Student: A serine on one of the target's helices sits right amid the nanobody's side chains. The target is bacterial Stage V sporulation protein S.

Target sequence: MDVLKVSAKSSPNSVAGALAGVLRERGGAELQAIGAGALNQAVKAVAIARGFVAPSGVDLVCIPAFTDIQIDGEERTAIKLIVEPR

Starting nanobody: QVQLVESGGGLVQPGGSLRLSCAASGFITKYTVDNWVRQPPGKGLEWVSGIVVFSGIKTYADSVEGRFTIIRDNDKKMVYLQMTSLKTEDTAVYYCARYDFSYFDDDLDHEGQGTQVTVSS

What surrounds that serine?

Tutor: Numbering each chain sequentially, it is target Ser14, which hydrogen-bonds to binder Asn35. Nearby, binder Phe101 pairs backbones with target Lys5, while binder Phe104 lies across the target's strands. All structures and outcomes here are computed, not measured, and real binding may differ.

Student: What's the likely effect of the binder swap p.Tyr31Leu?

Tutor: Likely a gain in binding, so this becomes the template, the best design so far. In CDR1, the first binding loop, tyrosine hydrogen-bonds to target Asp2 and touches Leu4 and Val22. Leucine keeps only Leu4, while binder Lys30 settles against target Asp2. A compact hydrophobic side chain may fit this corner better.

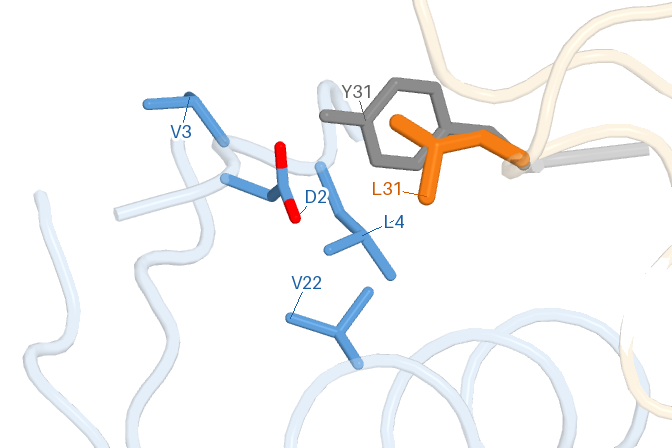
The swap p.Tyr31Leu, old side chain gray and new orange, with target Asp2, Val3, Leu4 and Val22 in blue. Only one of the repeated predictions is pictured each time, with dashes for its possible hydrogen bonds; the discussion ignores those that don't recur across predictions.

Student: Does the binder attach better after p.Ser102Glu?

Tutor: No, it is predicted to attach less well, and the template stands. At this position in CDR3, the third binding loop, both side chains merely graze target Lys5. Glutamate gains no salt bridge, and the contacts don't explain the loss.

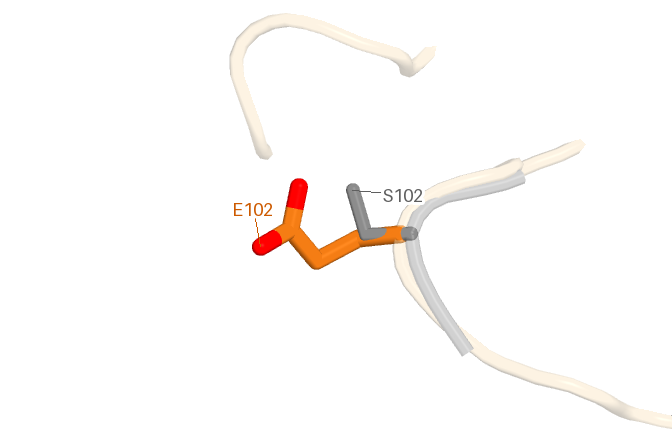
The swap p.Ser102Glu, with no target residue near enough to draw.

Student: Could p.Leu31Tyr, p.Val52Ile and p.Phe104Tyr weaken the interaction?

Tutor: Yes, they likely weaken it greatly, so none is kept. The variant cannot be placed reliably on the target. In the template, binder Val52 meets the helix at target Gly17, and binder Phe104 covers target Ile34, Ile69 and Ile71. Extra bulk or a hydroxyl may fit poorly there, but the trial isolates neither.

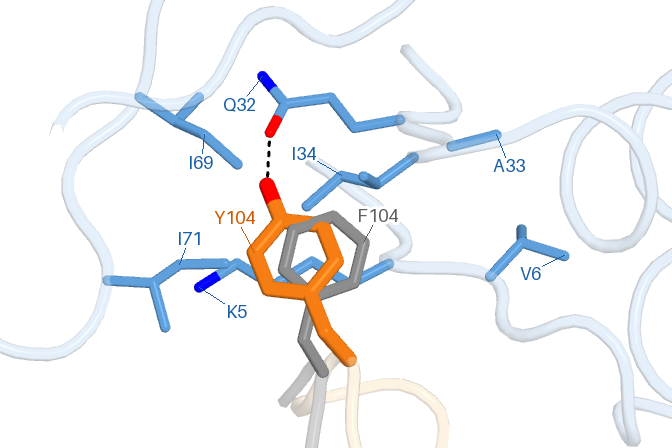
The swap p.Phe104Tyr, with target Lys5, Gln32, Ile34, Ile69 and Ile71.

Student: True or false: the variant with p.Tyr103Thr and p.Asp107Glu binds less tightly than the template.

Tutor: False; predicted binding is roughly equal, and the template stays. Binder residue 103 skims target Lys5 either way. Unlike the shorter aspartate, binder Glu107 hydrogen-bonds to target Ser14 and the Ser11 backbone. However, binder Asn35 loses its bond to that same Ser14, perhaps cancelling the benefit.

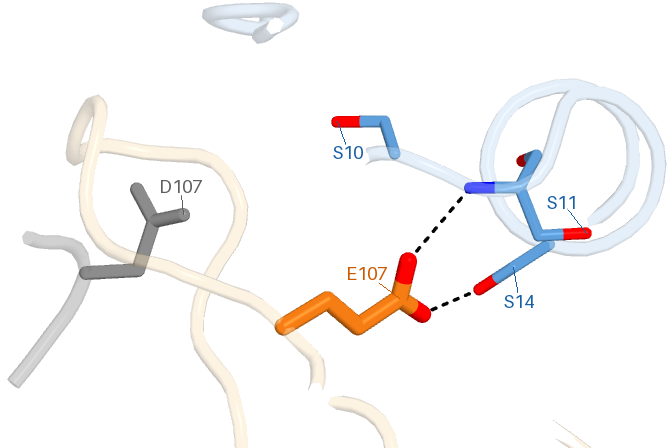
The swap p.Asp107Glu, old binder overlaid on the new pose, with target Ser10, Ser11 and Ser14.

Student: What should p.Tyr99Asp, p.Phe101His and p.Asp106Gly do?

Tutor: They likely improve binding, and all three enter the template. Binder Asp99 hydrogen-bonds to target Ser14, which the tyrosine only brushes. Binder His101 also bonds to that serine, keeping the backbone pairing but giving up packing on target Leu4 and Ala18. Binder residue 106 loses a faint touch on target Lys9, and binder Asp107 gains a bond to target Ser7. Polar partners plausibly suit the serine's hydroxyl, though no single swap can take the credit.

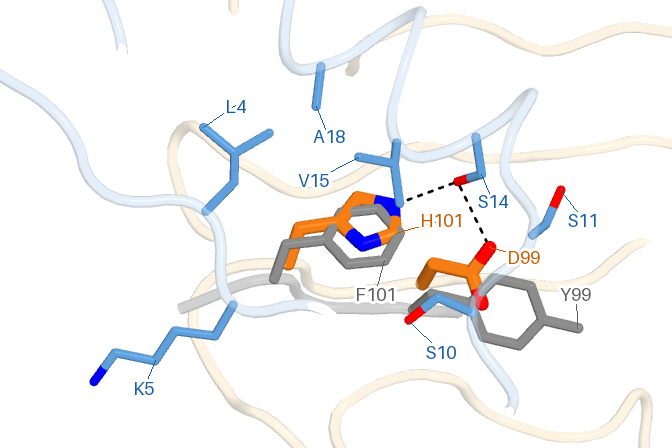
The swaps p.Phe101His and p.Tyr99Asp, with target Leu4, Lys5, Ser14, Val15 and Ala18.

Student: Is attachment better with p.Asp99Leu and p.Tyr103Asp?

Tutor: No, it is predicted to be far poorer, so both are dropped. Leucine's side chain cannot hydrogen-bond to target Ser14, and binder Asp107 loses its hold on target Ser7 and Ser10. Binder residue 103 still hardly reaches target Lys5. The broken polar network is a plausible cause.

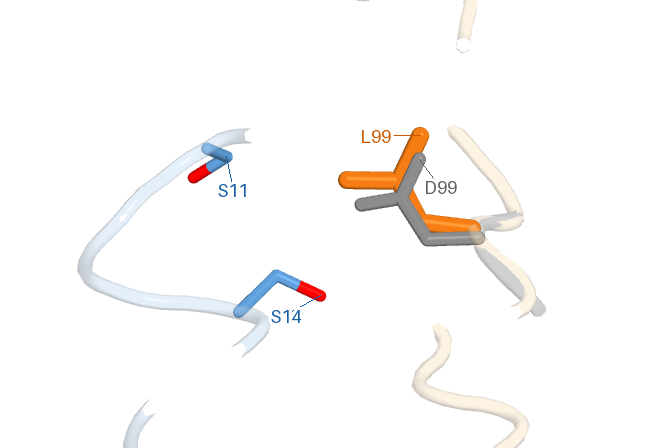
The swap p.Asp99Leu, with target Ser11 and Ser14.

Student: Could p.Asn35Ser with p.Ser102Asp weaken the interaction?

Tutor: Yes, the pair likely weakens it, leaving the template unchanged. Binder Ser35, just past CDR1, seems too short to reach target Ser14, and binder Asp102 only skirts target Lys5 through Ser7. Binder His101 loses its bonds to target Lys5 and Ser14, which a new bond from binder Tyr103 to target Gln32 apparently cannot offset.

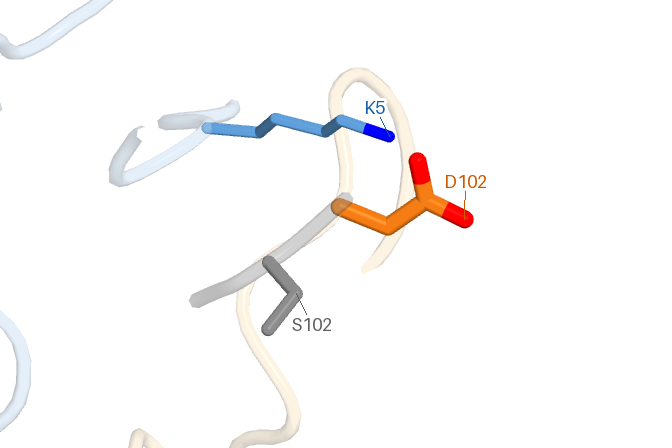
The swap p.Ser102Asp, old binder overlaid on the new pose, with target Lys5.

Student: True or false: p.Ser55Gly with p.Phe104Val loosens binding.

Tutor: True, predicted binding is much looser, and neither is kept. In CDR2, the second binding loop, residue 55 loses a backbone hydrogen bond with target Arg24. Binder Val104 touches the same residues as phenylalanine, but may cover them less fully. Binder Asp107 also loses its bond to target Ser7.

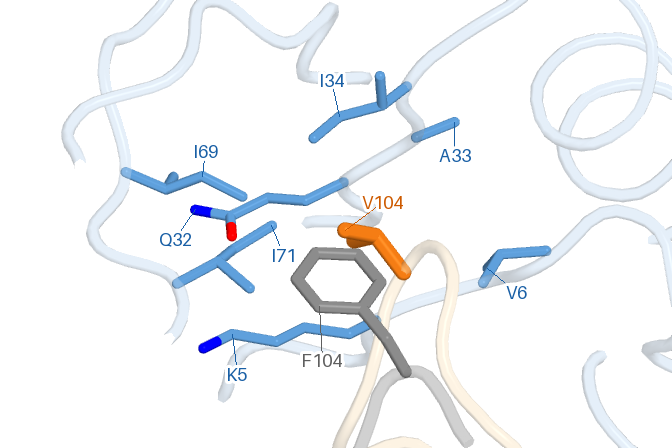
The swap p.Phe104Val, with target Lys5, Gln32, Ile34, Ile69 and Ile71.

Student: What's the likely effect of p.Leu31Gly, p.His101Tyr and p.Phe104Met?

Tutor: Likely a large loss in binding, so the template holds. No dependable bound arrangement emerges, leaving the new contacts unknown. The swaps alter the partners of target Leu4, Ser14 and the isoleucine patch together, and any could be responsible.

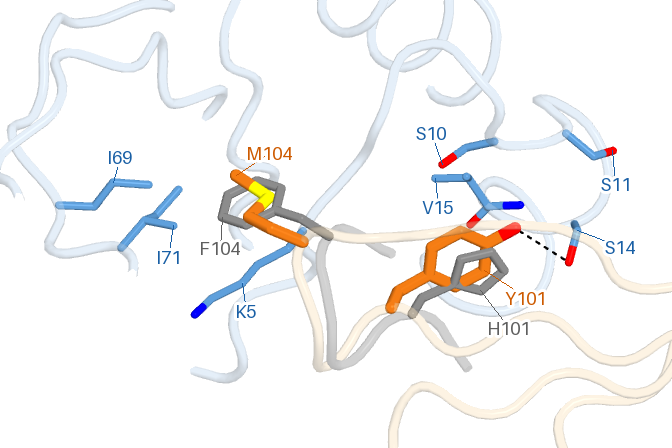
The swaps p.His101Tyr and p.Phe104Met, with target Lys5, Ser14, Val15, Ile69 and Ile71.

Student: Does the binder attach better after p.Ser55Phe and p.His101Phe?

Tutor: No, it should attach about as before, so the template remains. Binder Phe55 keeps the backbone bond with target Arg24 and adds packing against Gly21, Val22 and Glu25. Binder Phe101 gives up the hydrogen bond to target Ser14 but regains Leu4 and Ala18. Added packing may balance the lost bond.

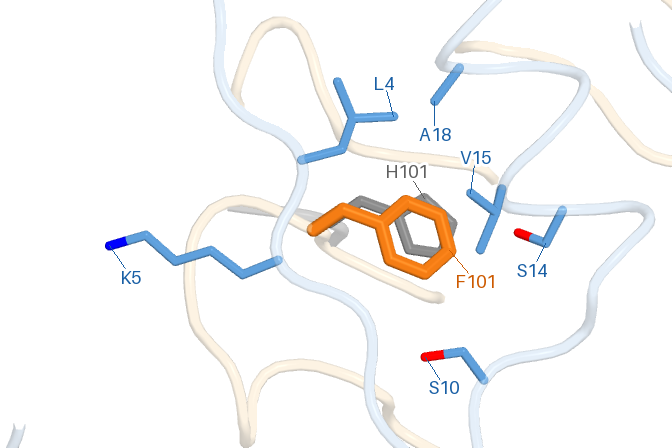
The swap p.His101Phe, with target Leu4, Lys5, Ser14, Val15 and Ala18.

Student: Might p.His101Arg and p.Ser102Glu weaken the interaction?

Tutor: Yes, they likely do, and both are set aside. Binder Arg101 adds hydrogen bonds to target Ser10 and the Lys5 backbone but leaves Ser14, as does binder Val33. Binder Glu102 gains a backbone bond with target Lys5. Uncovering the serine may hurt, but the glutamate is unfavorable alone, so arginine's share is unclear.

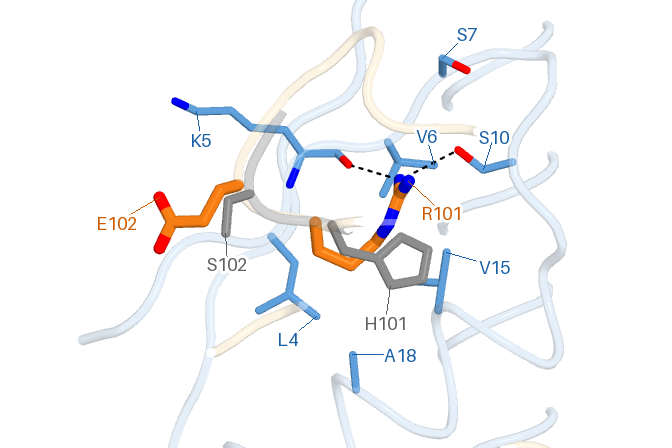
The swaps p.His101Arg and p.Ser102Glu, with target Leu4, Lys5, Ser10 and Val15.

Student: True or false: the p.Asn35His variant binds less tightly than the template.

Tutor: True, it is expected to bind less tightly, so asparagine stays. Histidine loses the hydrogen bond to target Ser14, and binder Ser55 loses its bond with target Arg24. Since serine at binder position 35 also misses the target, asparagine's reach and shape seem well matched here.

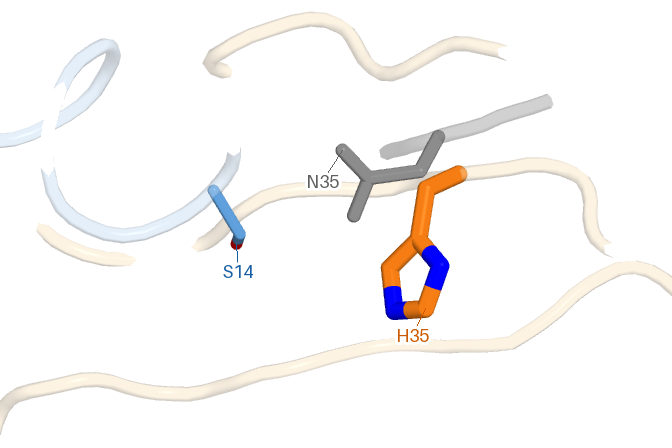
The swap p.Asn35His, with target Ser14.

Student: What's expected from p.Phe54Lys and p.Leu108Asn?

Tutor: Likely a gain in binding, and both join the template. Binder residue 54, in CDR2, has no stable contact before or after, and binder residue 108, in CDR3, gains only a slight touch on target Lys9. Both swaps make the periphery more polar, but the contacts don't explain the gain.

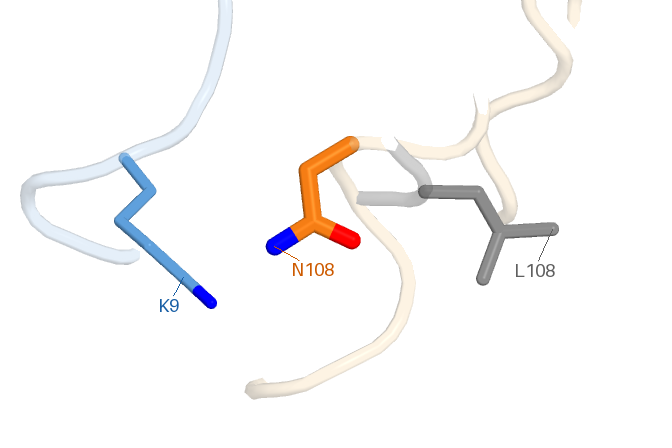
The swap p.Leu108Asn, with target Lys9.

Student: Do p.Lys30Tyr and p.His101Ser make the binder attach better?

Tutor: No, it should attach far less well, so neither carries forward. Binder Tyr30 hydrogen-bonds to target Asp2 and touches Val22, but forfeits lysine's salt bridges with Asp2 and Glu25. Binder Ser101 keeps the backbone pairing and touches target Leu4, yet loses Ser14, Val15 and Ala18. Lost charge pairing and lost helix coverage may both matter.

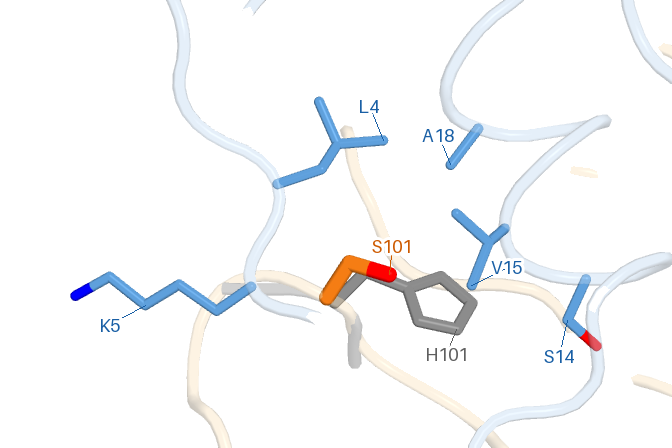
The swap p.His101Ser, with target Leu4, Lys5, Ser14, Val15 and Ala18.

Student: Could p.Leu31Glu, p.Ser55Arg and p.Phe104Ile weaken the interaction?

Tutor: Yes, likely by a lot, and the template is retained. Binder Glu31 puts negative charge beside target Asp2. Binder Arg55 forms salt bridges with target Asp2 and Glu25, while binder Lys30 loses its bridge to that aspartate. Binder Ile104 leaves the hydrophobic patch and just grazes target Ser7. Repulsion and lost packing probably outweigh the new bridges.

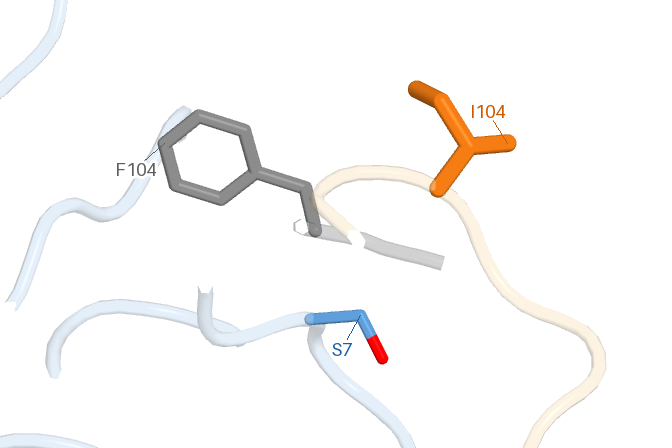
The swap p.Phe104Ile, old binder overlaid on the new pose, with target Ser7.

Student: True or false: p.Ser55Arg alone loosens binding.

Tutor: True, predicted binding is far weaker, so serine stays. Binder Ser55 makes a backbone bond with target Arg24, whereas the variant has no trustworthy placement. Bulk alone seems an unlikely cause, since phenylalanine is tolerated in a paired trial. Positive charge near target Arg24 might be, but no contacts confirm it.

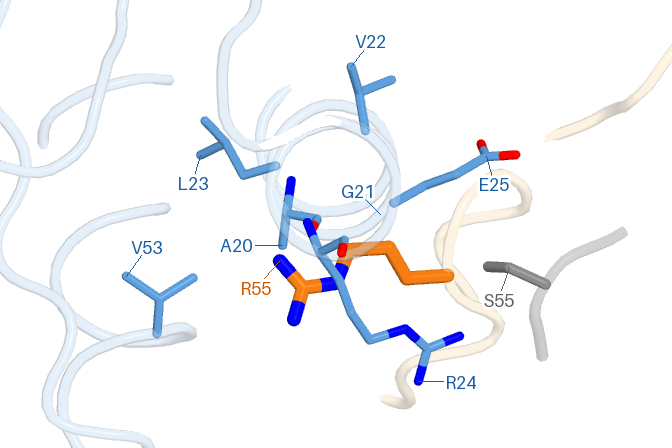
The swap p.Ser55Arg, overlaid on the template's pose, with target Gly21, Val22, Arg24 and Glu25.

Student: Which design is best overall?

Tutor: The one carrying p.Tyr31Leu, p.Phe54Lys, p.Tyr99Asp, p.Phe101His, p.Asp106Gly and p.Leu108Asn. It is predicted to bind far better than the start, with a confidently modelled interface.

Final nanobody: QVQLVESGGGLVQPGGSLRLSCAASGFITKLTVDNWVRQPPGKGLEWVSGIVVKSGIKTYADSVEGRFTIIRDNDKKMVYLQMTSLKTEDTAVYYCARDDHSYFDGDNDHEGQGTQVTVSS

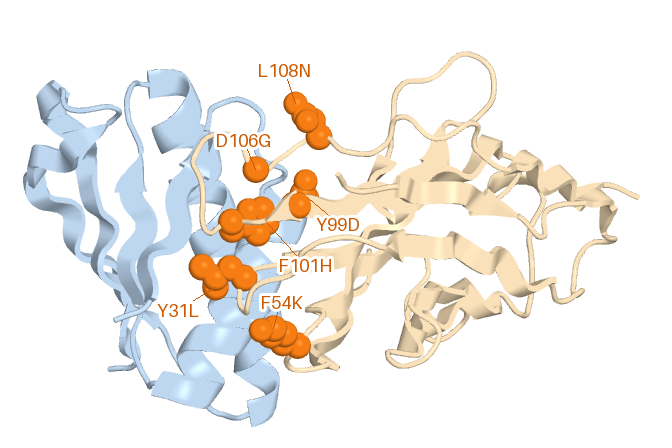
The final complex, target pale blue and binder pale orange, with side chains that differ from the start as orange spheres.

Student: So what does this target want from a binder?

Tutor: The predictions favor polar partners around target Ser14, supplied by binder Asn35, Asp99 and His101, with binder Asp107 bonding to target Ser7 and Ser10. Binder position 101 pairs backbones with target Lys5 and seems to suit a ring against the helix, histidine or possibly phenylalanine.

They also favor binder Phe104 over the target's isoleucines, binder Leu31 against target Leu4, and a positive binder Lys30 beside target Asp2 and Glu25. Polar residues at binder positions 54 and 108 are favored as a pair.

On the binder, they disfavor glutamate at 102, histidine at 35 and especially arginine at 55. Every variant replacing Phe104 also fares far worse, though always alongside other swaps, so keeping that ring is the cautious choice.